Q: The target is an NADPH-dependent FMN reductase-like domain-containing protein from Microbacteriaceae: MSFIVTGVVGNPRPNSKTFAAAVSLVEKVAEAIGAEALSPIDLASYGGRALDYSDSELIDRRHELSTSRVLVIATPVYKGSYTGMLKAFLDGYAADALSATRTIPLTIAASAQHSLAGSTHLQPLLDELGAISPAGGLFLPDATAADPDARDALFDSWIDARRALLSASGVAA

The starting design is a 63-residue minibinder: SARAAKRALLKGQVVAFRQQVADLEGLVRQNEAAGNTEIAARAKDLTRRKKEYIDILLEMLAE

Modelled complex:
Amino acid sequence: MSFIVTGVVGNPRPNSKTFAAAVSLVEKVAEAIGAEALSPIDLASYGGRALDYSDSELIDRRHELSTSRVLVIATPVYKGSYTGMLKAFLDGYAADALSATRTIPLTIAASAQHSLAGSTHLQPLLDELGAISPAGGLFLPDATAADPDARDALFDSWIDARRALLSASGVAA
Amino acid sequence: SARAAKRALLKGQVVAFRQQVADLEGLVRQNEAAGNTEIAARAKDLTRRKKEYIDILLEMLAE
């Protein structure tokens, strides 16, 4: 069985630029490390179910994500941080539940003043869940996210610079 | 140059991990002092794992 790369997308609106970016990054990372890509979970399709911690489908989704080799965690920047939708979903994990996976925080915003939302807000949340981001996070301006060619070129360059970190044998569960 | 740009990114990641480790070491001390041994142990383990990635980054920079 090959390793899995997948993602979760916190945009409250379905089929967002954030979702399209997450799909592309998951596919490119999976190719770079010789893993299988699984389509990211678009939390917009679940709506308020993200707050129902007895929802069996979301329990299964949380488990699937926790066993992936690499998990892209994608969010638009709302109020300088990740969305409430993403937080609601992640609150369903116990402490250390993501300790076996490696994360890539992907944040998207209109303004470069929010370029640190991933490191300032999202990574500390992931630390609480036991997740390490070996290659760091990725900030994507809205305009770049809306331009698939520019977006994908940025992703290719980012991956090329970090290929060894994405492939590295680190602490595993 | 492309090599210089790659090295700058790797150095930035080392700085980022070192800051994360410093913050976690503070949490370890705070929780040990408060008697929160399970929380301190999780923070210690995360610190150790991040330090292993710092070693990988430094090896890459030594090449």

Where do they meet?

A: Binder helices 1 and 2 lie across the target loop containing Ile132 and Pro134. The site also includes the target's helical Asp127 and Leu165, and loops around Asp96 and Val171. All structures and outcomes here are computed, not measured.

Q: Binder Arg49 hydrogen-bonds to the backbone of target Ser99 and Gly130 and rests against Ser99, Ile132 and Val171. Would R49M tighten or loosen the grip?

A: Loosen it, by prediction. No reliable pose emerges, but methionine's inability to donate those hydrogen bonds may be responsible.

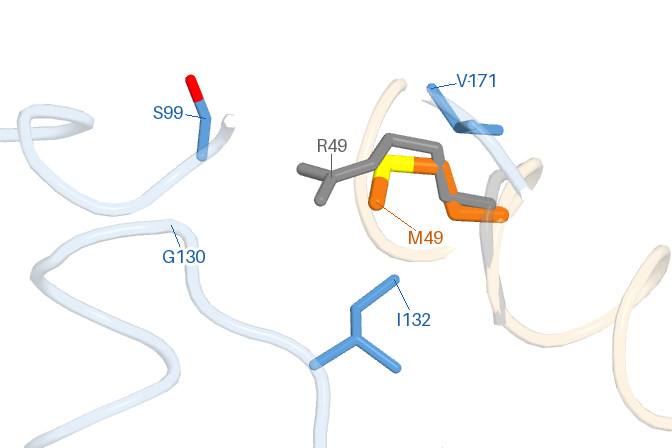
R49M overlaid on the earlier pose, with the old side chain gray, the new orange, and target Ser99, Gly130, Ile132 and Val171 blue. Throughout, dashed lines are the polar contacts of just the one model drawn; some don't hold up in repeat predictions, and the text doesn't count them.

Q: Binder Leu9, in helix 1, touches target Ala161 and Arg162. With L9M as the only difference, would binding remain the same?

A: No, it is predicted to increase, making this the running best. Methionine touches the same residues; its flexible chain may fit them more comfortably.

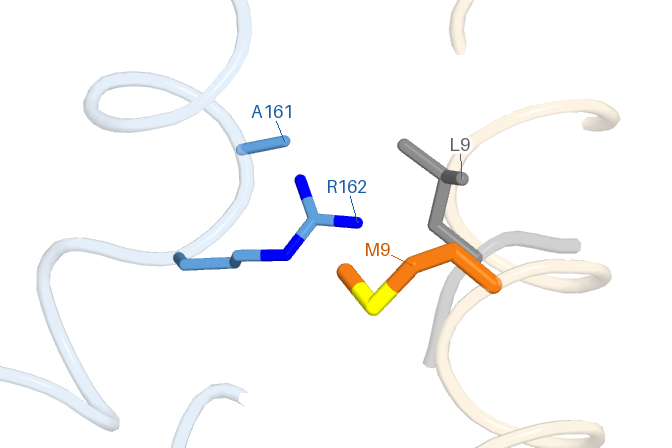
L9M beside target Ala161 and Arg162.

Q: Binder Leu57, in helix 2, leans on target Leu165. Where does L57V stand against the running best?

A: About level in predicted binding, so leucine stays. The shorter valine only grazes Leu165, suggesting that close contact here is dispensable.

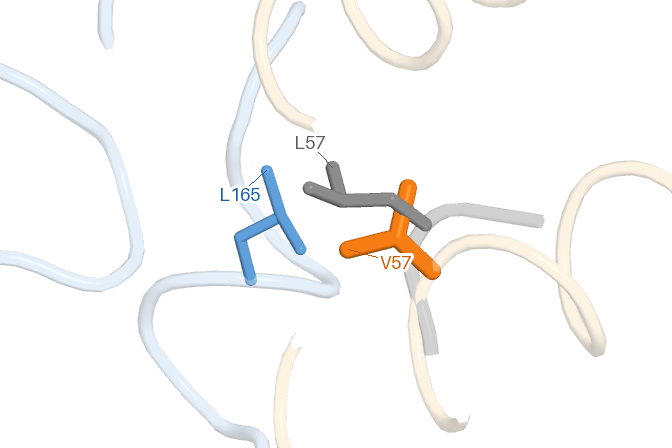
L57V beside target Leu165.

Q: Binder Arg42 lies against target loop residues Ala95 and Asp96. Say whether R42N raises binding.

A: It doesn't; predicted binding falls. Asparagine keeps only the Asp96 contact, and probably lacks both the reach and the positive charge that suit this spot.

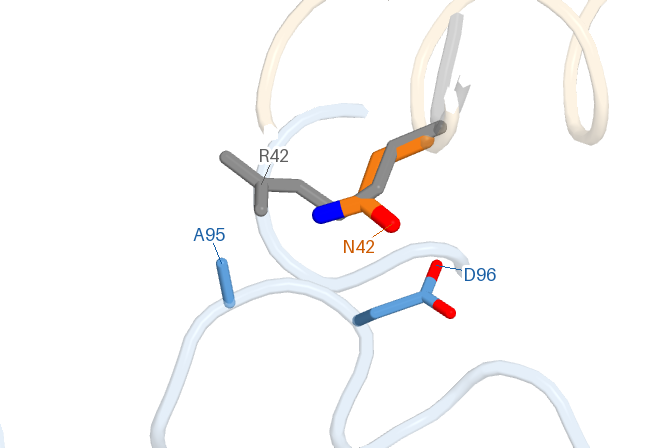
R42N beside target Ala95 and Asp96.

Q: Binder Asp23, in helix 1, has no stable target contact. Does binding get worse or better with D23R?

A: Far better, the predictions say, and this becomes the running best. Arginine rests on target Pro124 and forms a salt bridge with Asp127, plausibly turning repulsion between acids into attraction.

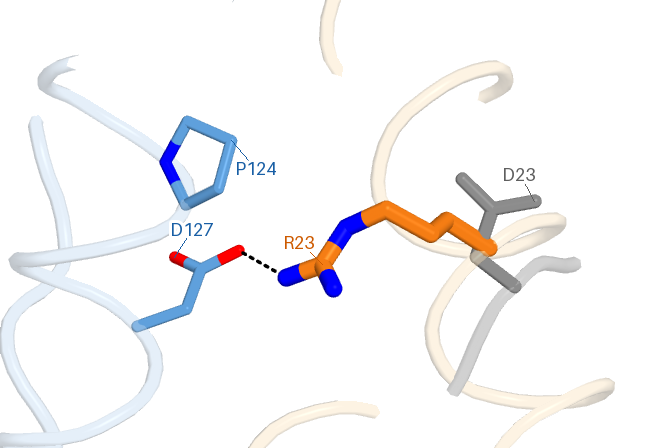
D23R beside target Pro124 and Asp127.

Q: Would R23K, replacing that arginine against target Pro124 and Asp127, tighten or loosen the grip?

A: Loosen it, as modelled. Lysine holds neither contact, so charge alone seems insufficient without arginine's longer reach and broad, hydrogen-bonding tip.

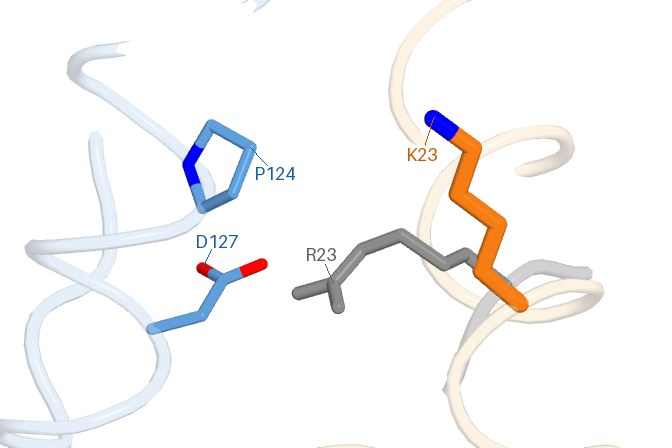
R23K with target Pro124 and Asp127.

Q: Binder Phe17, in helix 1, covers target Ile132 and Pro134. Would binding stay the same with F17Y?

A: No, it is predicted to drop sharply. Tyrosine keeps Ile132 and hydrogen-bonds to the backbone of target Ser133 but loses Pro134, while binder Ile56 gains contact with target Val171. Accommodating the hydroxyl may pull the ring off its hydrophobic seat.

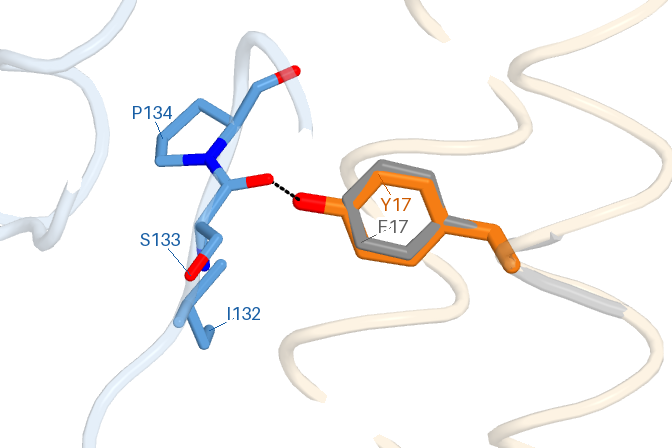
F17Y beside target Ile132, Ser133 and Pro134.

Q: Back at binder Arg42, against target Ala95 and Asp96, where does R42Y stand?

A: Far behind the running best in predicted binding. Tyrosine touches both residues, so the contacts don't explain it. Losing positive charge near Asp96 may contribute, as with asparagine.

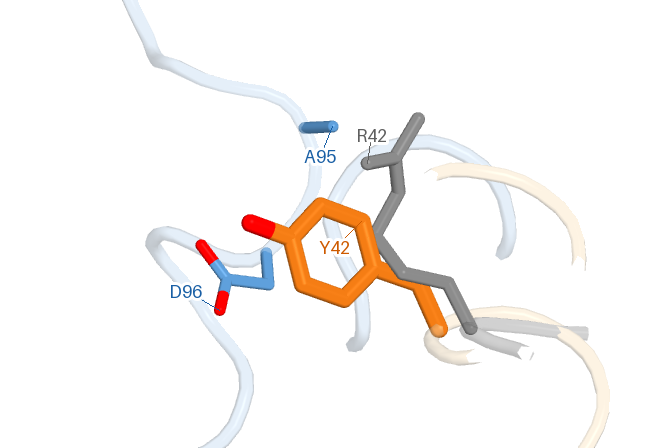
R42Y beside target Ala95 and Asp96.

Q: Binder Leu24, in helix 1, just brushes target Asp127. Does L24R raise binding?

A: It doesn't; it lowers predicted binding. The new arginine forms a salt bridge with target Glu128, but binder Arg23 loses its bridge to Asp127. The adjacent arginines may interfere with each other.

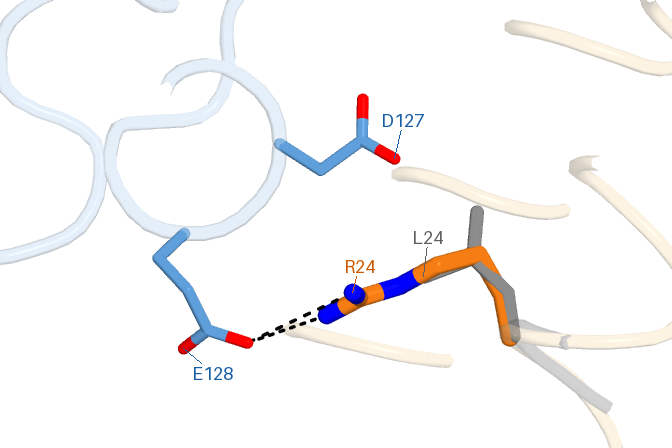
L24R beside target Asp127 and Glu128.

Q: L57R replaces the binder leucine lying against target Leu165. Is binding worse or better?

A: Far worse, by prediction, and the pose is uncertain. Since valine is tolerated, the likely trouble is a long, charged side chain in a hydrophobic spot.

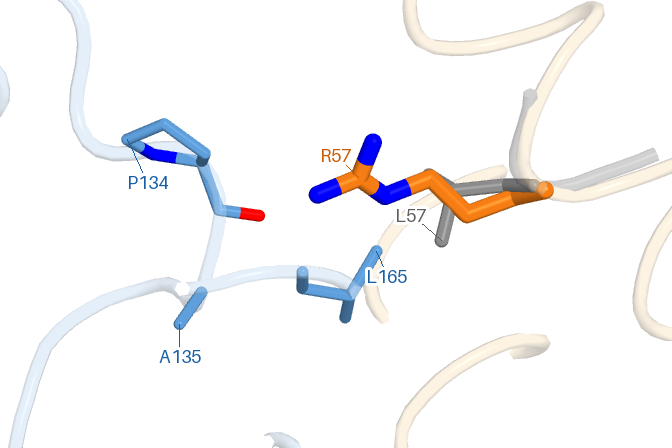
L57R overlaid on the earlier pose, with target Pro134, Ala135 and Leu165.

Q: Binder Tyr53, in helix 2, sits on target Ile132, Pro134 and Gly170. Would Y53H tighten or loosen the grip?

A: Loosen it greatly, the predictions suggest. There is no dependable pose to inspect, but a smaller, more polar ring probably covers this patch poorly.

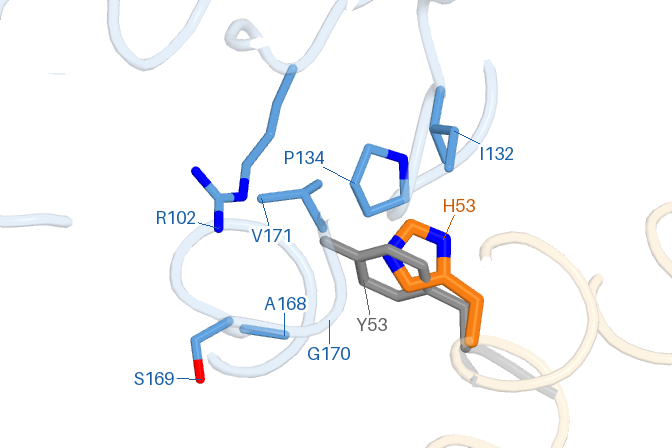
Y53H overlaid on the earlier pose, with target residues including Ile132, Pro134 and Gly170.

Q: Binder Arg23 still contacts target Pro124 and Asp127. Would R23V leave binding the same?

A: No, computed binding falls steeply. Valine makes no lasting contact, presumably being too short, and cannot form a salt bridge. Binder Gln13 gains a hydrogen bond to the backbone of target Ser133, which fails to compensate.

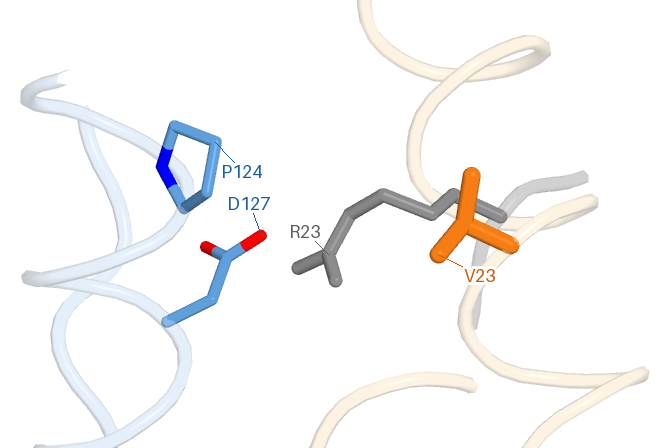
R23V with target Pro124 and Asp127.

Q: Where does R23Q stand, with glutamine replacing that same partner of target Pro124 and Asp127?

A: Behind the running best in predicted binding. Glutamine settles on neither residue; a neutral amide seems a poor substitute for arginine's charged tip.

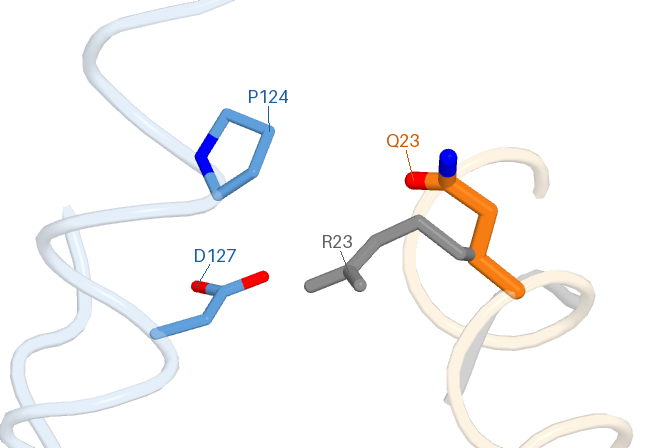
R23Q with target Pro124 and Asp127.

Q: Binder Ala43, in helix 2, has no consistent target contact. Say whether A43Y raises binding.

A: It does in the predictions, and this variant becomes the running best. Tyrosine lies against target Glu128 and hydrogen-bonds to it, apparently spanning a gap that alanine cannot.

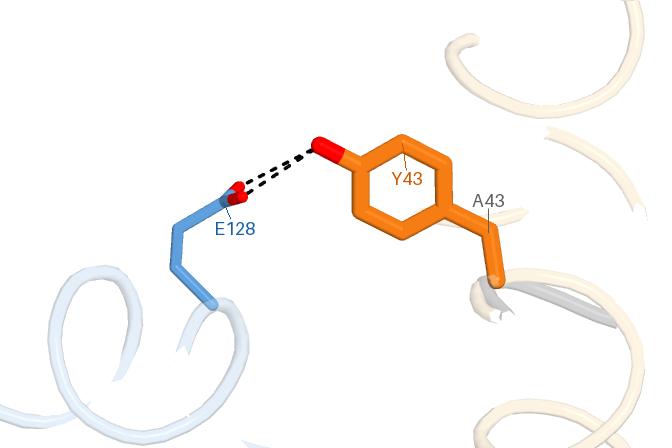
A43Y beside target Glu128.

Q: Binder Ile56, also in helix 2, lacks a regular target partner. Does binding get worse or better with I56L?

A: Most likely neither, as modelled, so isoleucine stays. Leucine skims target Leu165 and Ala168, probably too lightly to matter.

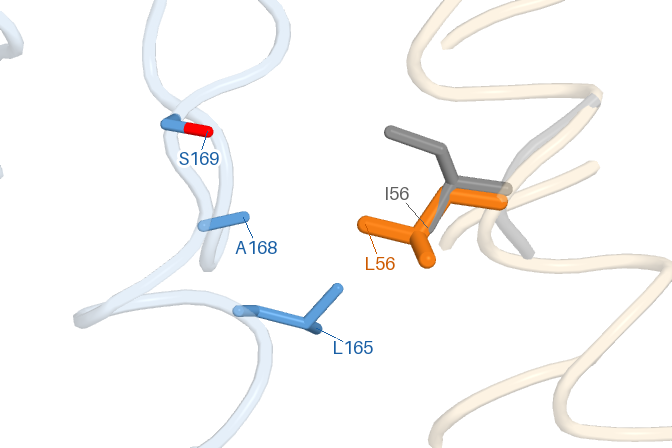
I56L beside target Leu165, Ala168 and Ser169.

Q: R23E puts an acid in place of the binder arginine touching target Pro124 and Asp127. Does the grip tighten or loosen?

A: It is expected to loosen. Glutamate loses both contacts, and binder Gln13 loses a hydrogen bond to the backbone of target Ala135. Repulsion from Asp127 is plausible, though valine's larger loss suggests that length or shape matters too.

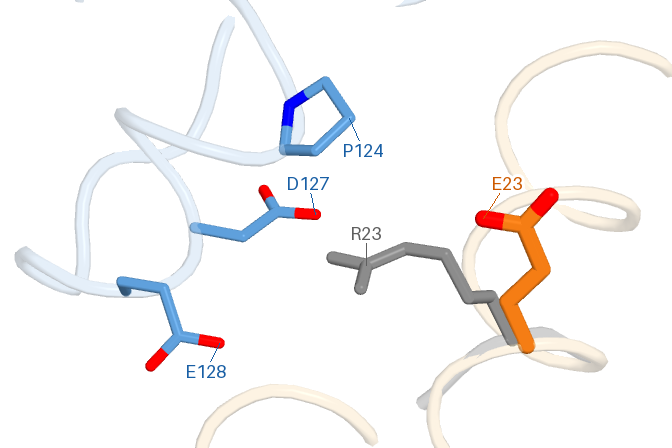
R23E with target Pro124, Asp127 and Glu128.

Q: Binder Ile39 makes no persistent target contact. Would binding remain the same with I39P?

A: Yes, predicted binding is about the same, and the change is not kept. Proline also stays clear of the target. It often disrupts helices, but may be tolerated this early in helix 2.

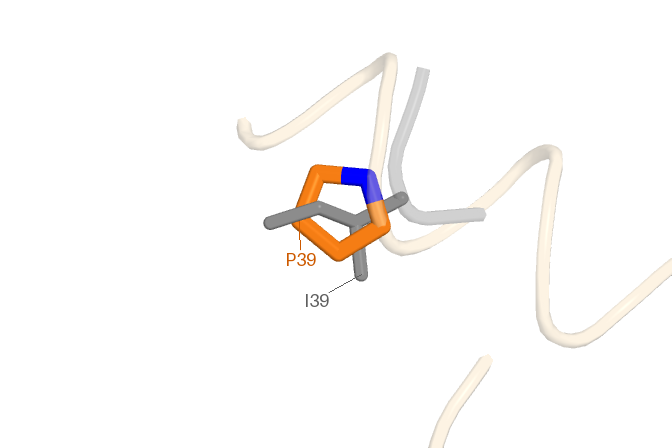
I39P, with no target residue near enough to draw.

Q: Y53G removes the binder ring covering target Ile132, Pro134 and Gly170. Where does that variant stand?

A: Far behind the running best in predicted binding. Glycine holds no contacts. Binder Phe17 and Leu46 also lose target Ile132, and binder Gln13 loses its bond to target Ala135. Phe17 gains contact with target Ser133, and binder Arg42 forms a salt bridge with target Asp96, without making up the loss. The tyrosine probably steadies its neighbours, and glycine may also weaken the helix.

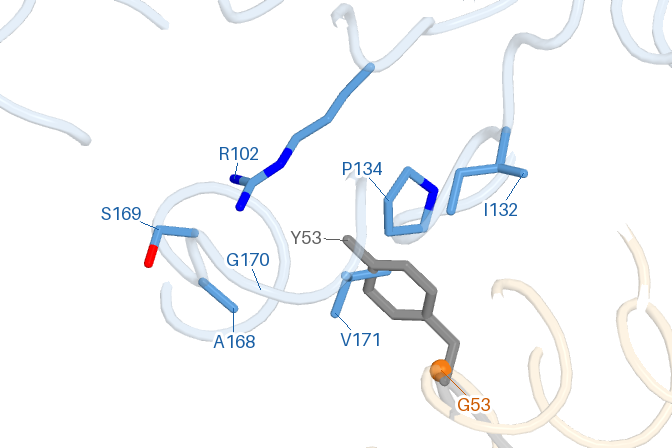
Y53G with target residues including Ile132, Pro134 and Gly170.

Q: Which design is best overall?

A: The one carrying L9M, D23R and A43Y, which has a confidently modelled interface and is predicted to bind far better than the start: SARAAKRAMLKGQVVAFRQQVARLEGLVRQNEAAGNTEIAARYKDLTRRKKEYIDILLEMLAE

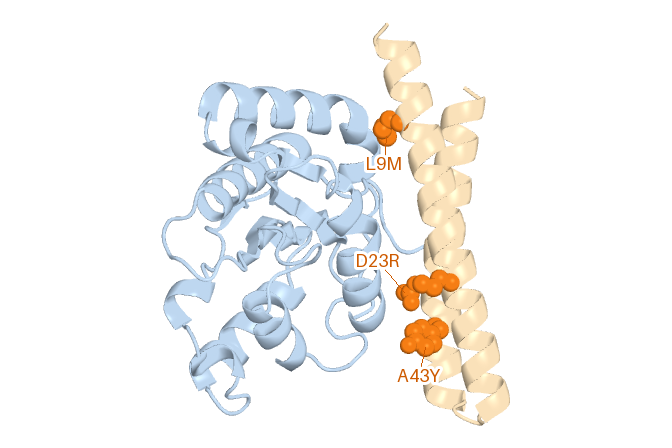
The final complex, with the target pale blue, the binder pale orange, and the L9M, D23R and A43Y side chains as orange spheres.

Q: What does this target want from a binder?

A: The predictions favor an aromatic centre, with binder Phe17 and Tyr53 over target Ile132 and Pro134. Beside it they favor hydrophobic side chains: methionine at binder position 9, and leucine or valine at 57.

Around that centre they favor particular polar partners: binder Arg23 for target Asp127, binder Tyr43 for target Glu128, binder Arg42 near target Asp96, and binder Arg49 for the target backbone at Ser99 and Gly130. Binder Gln13, Gln20, Leu46 and Lys50 also make contacts, though no variant tests them.

They argue against adding a hydroxyl at binder position 17, shrinking the ring at 53, replacing the arginines at 23, 42 or 49, and introducing arginine at 24 or 57. A new hydrogen bond or salt bridge can be a poor trade when it displaces an existing contact.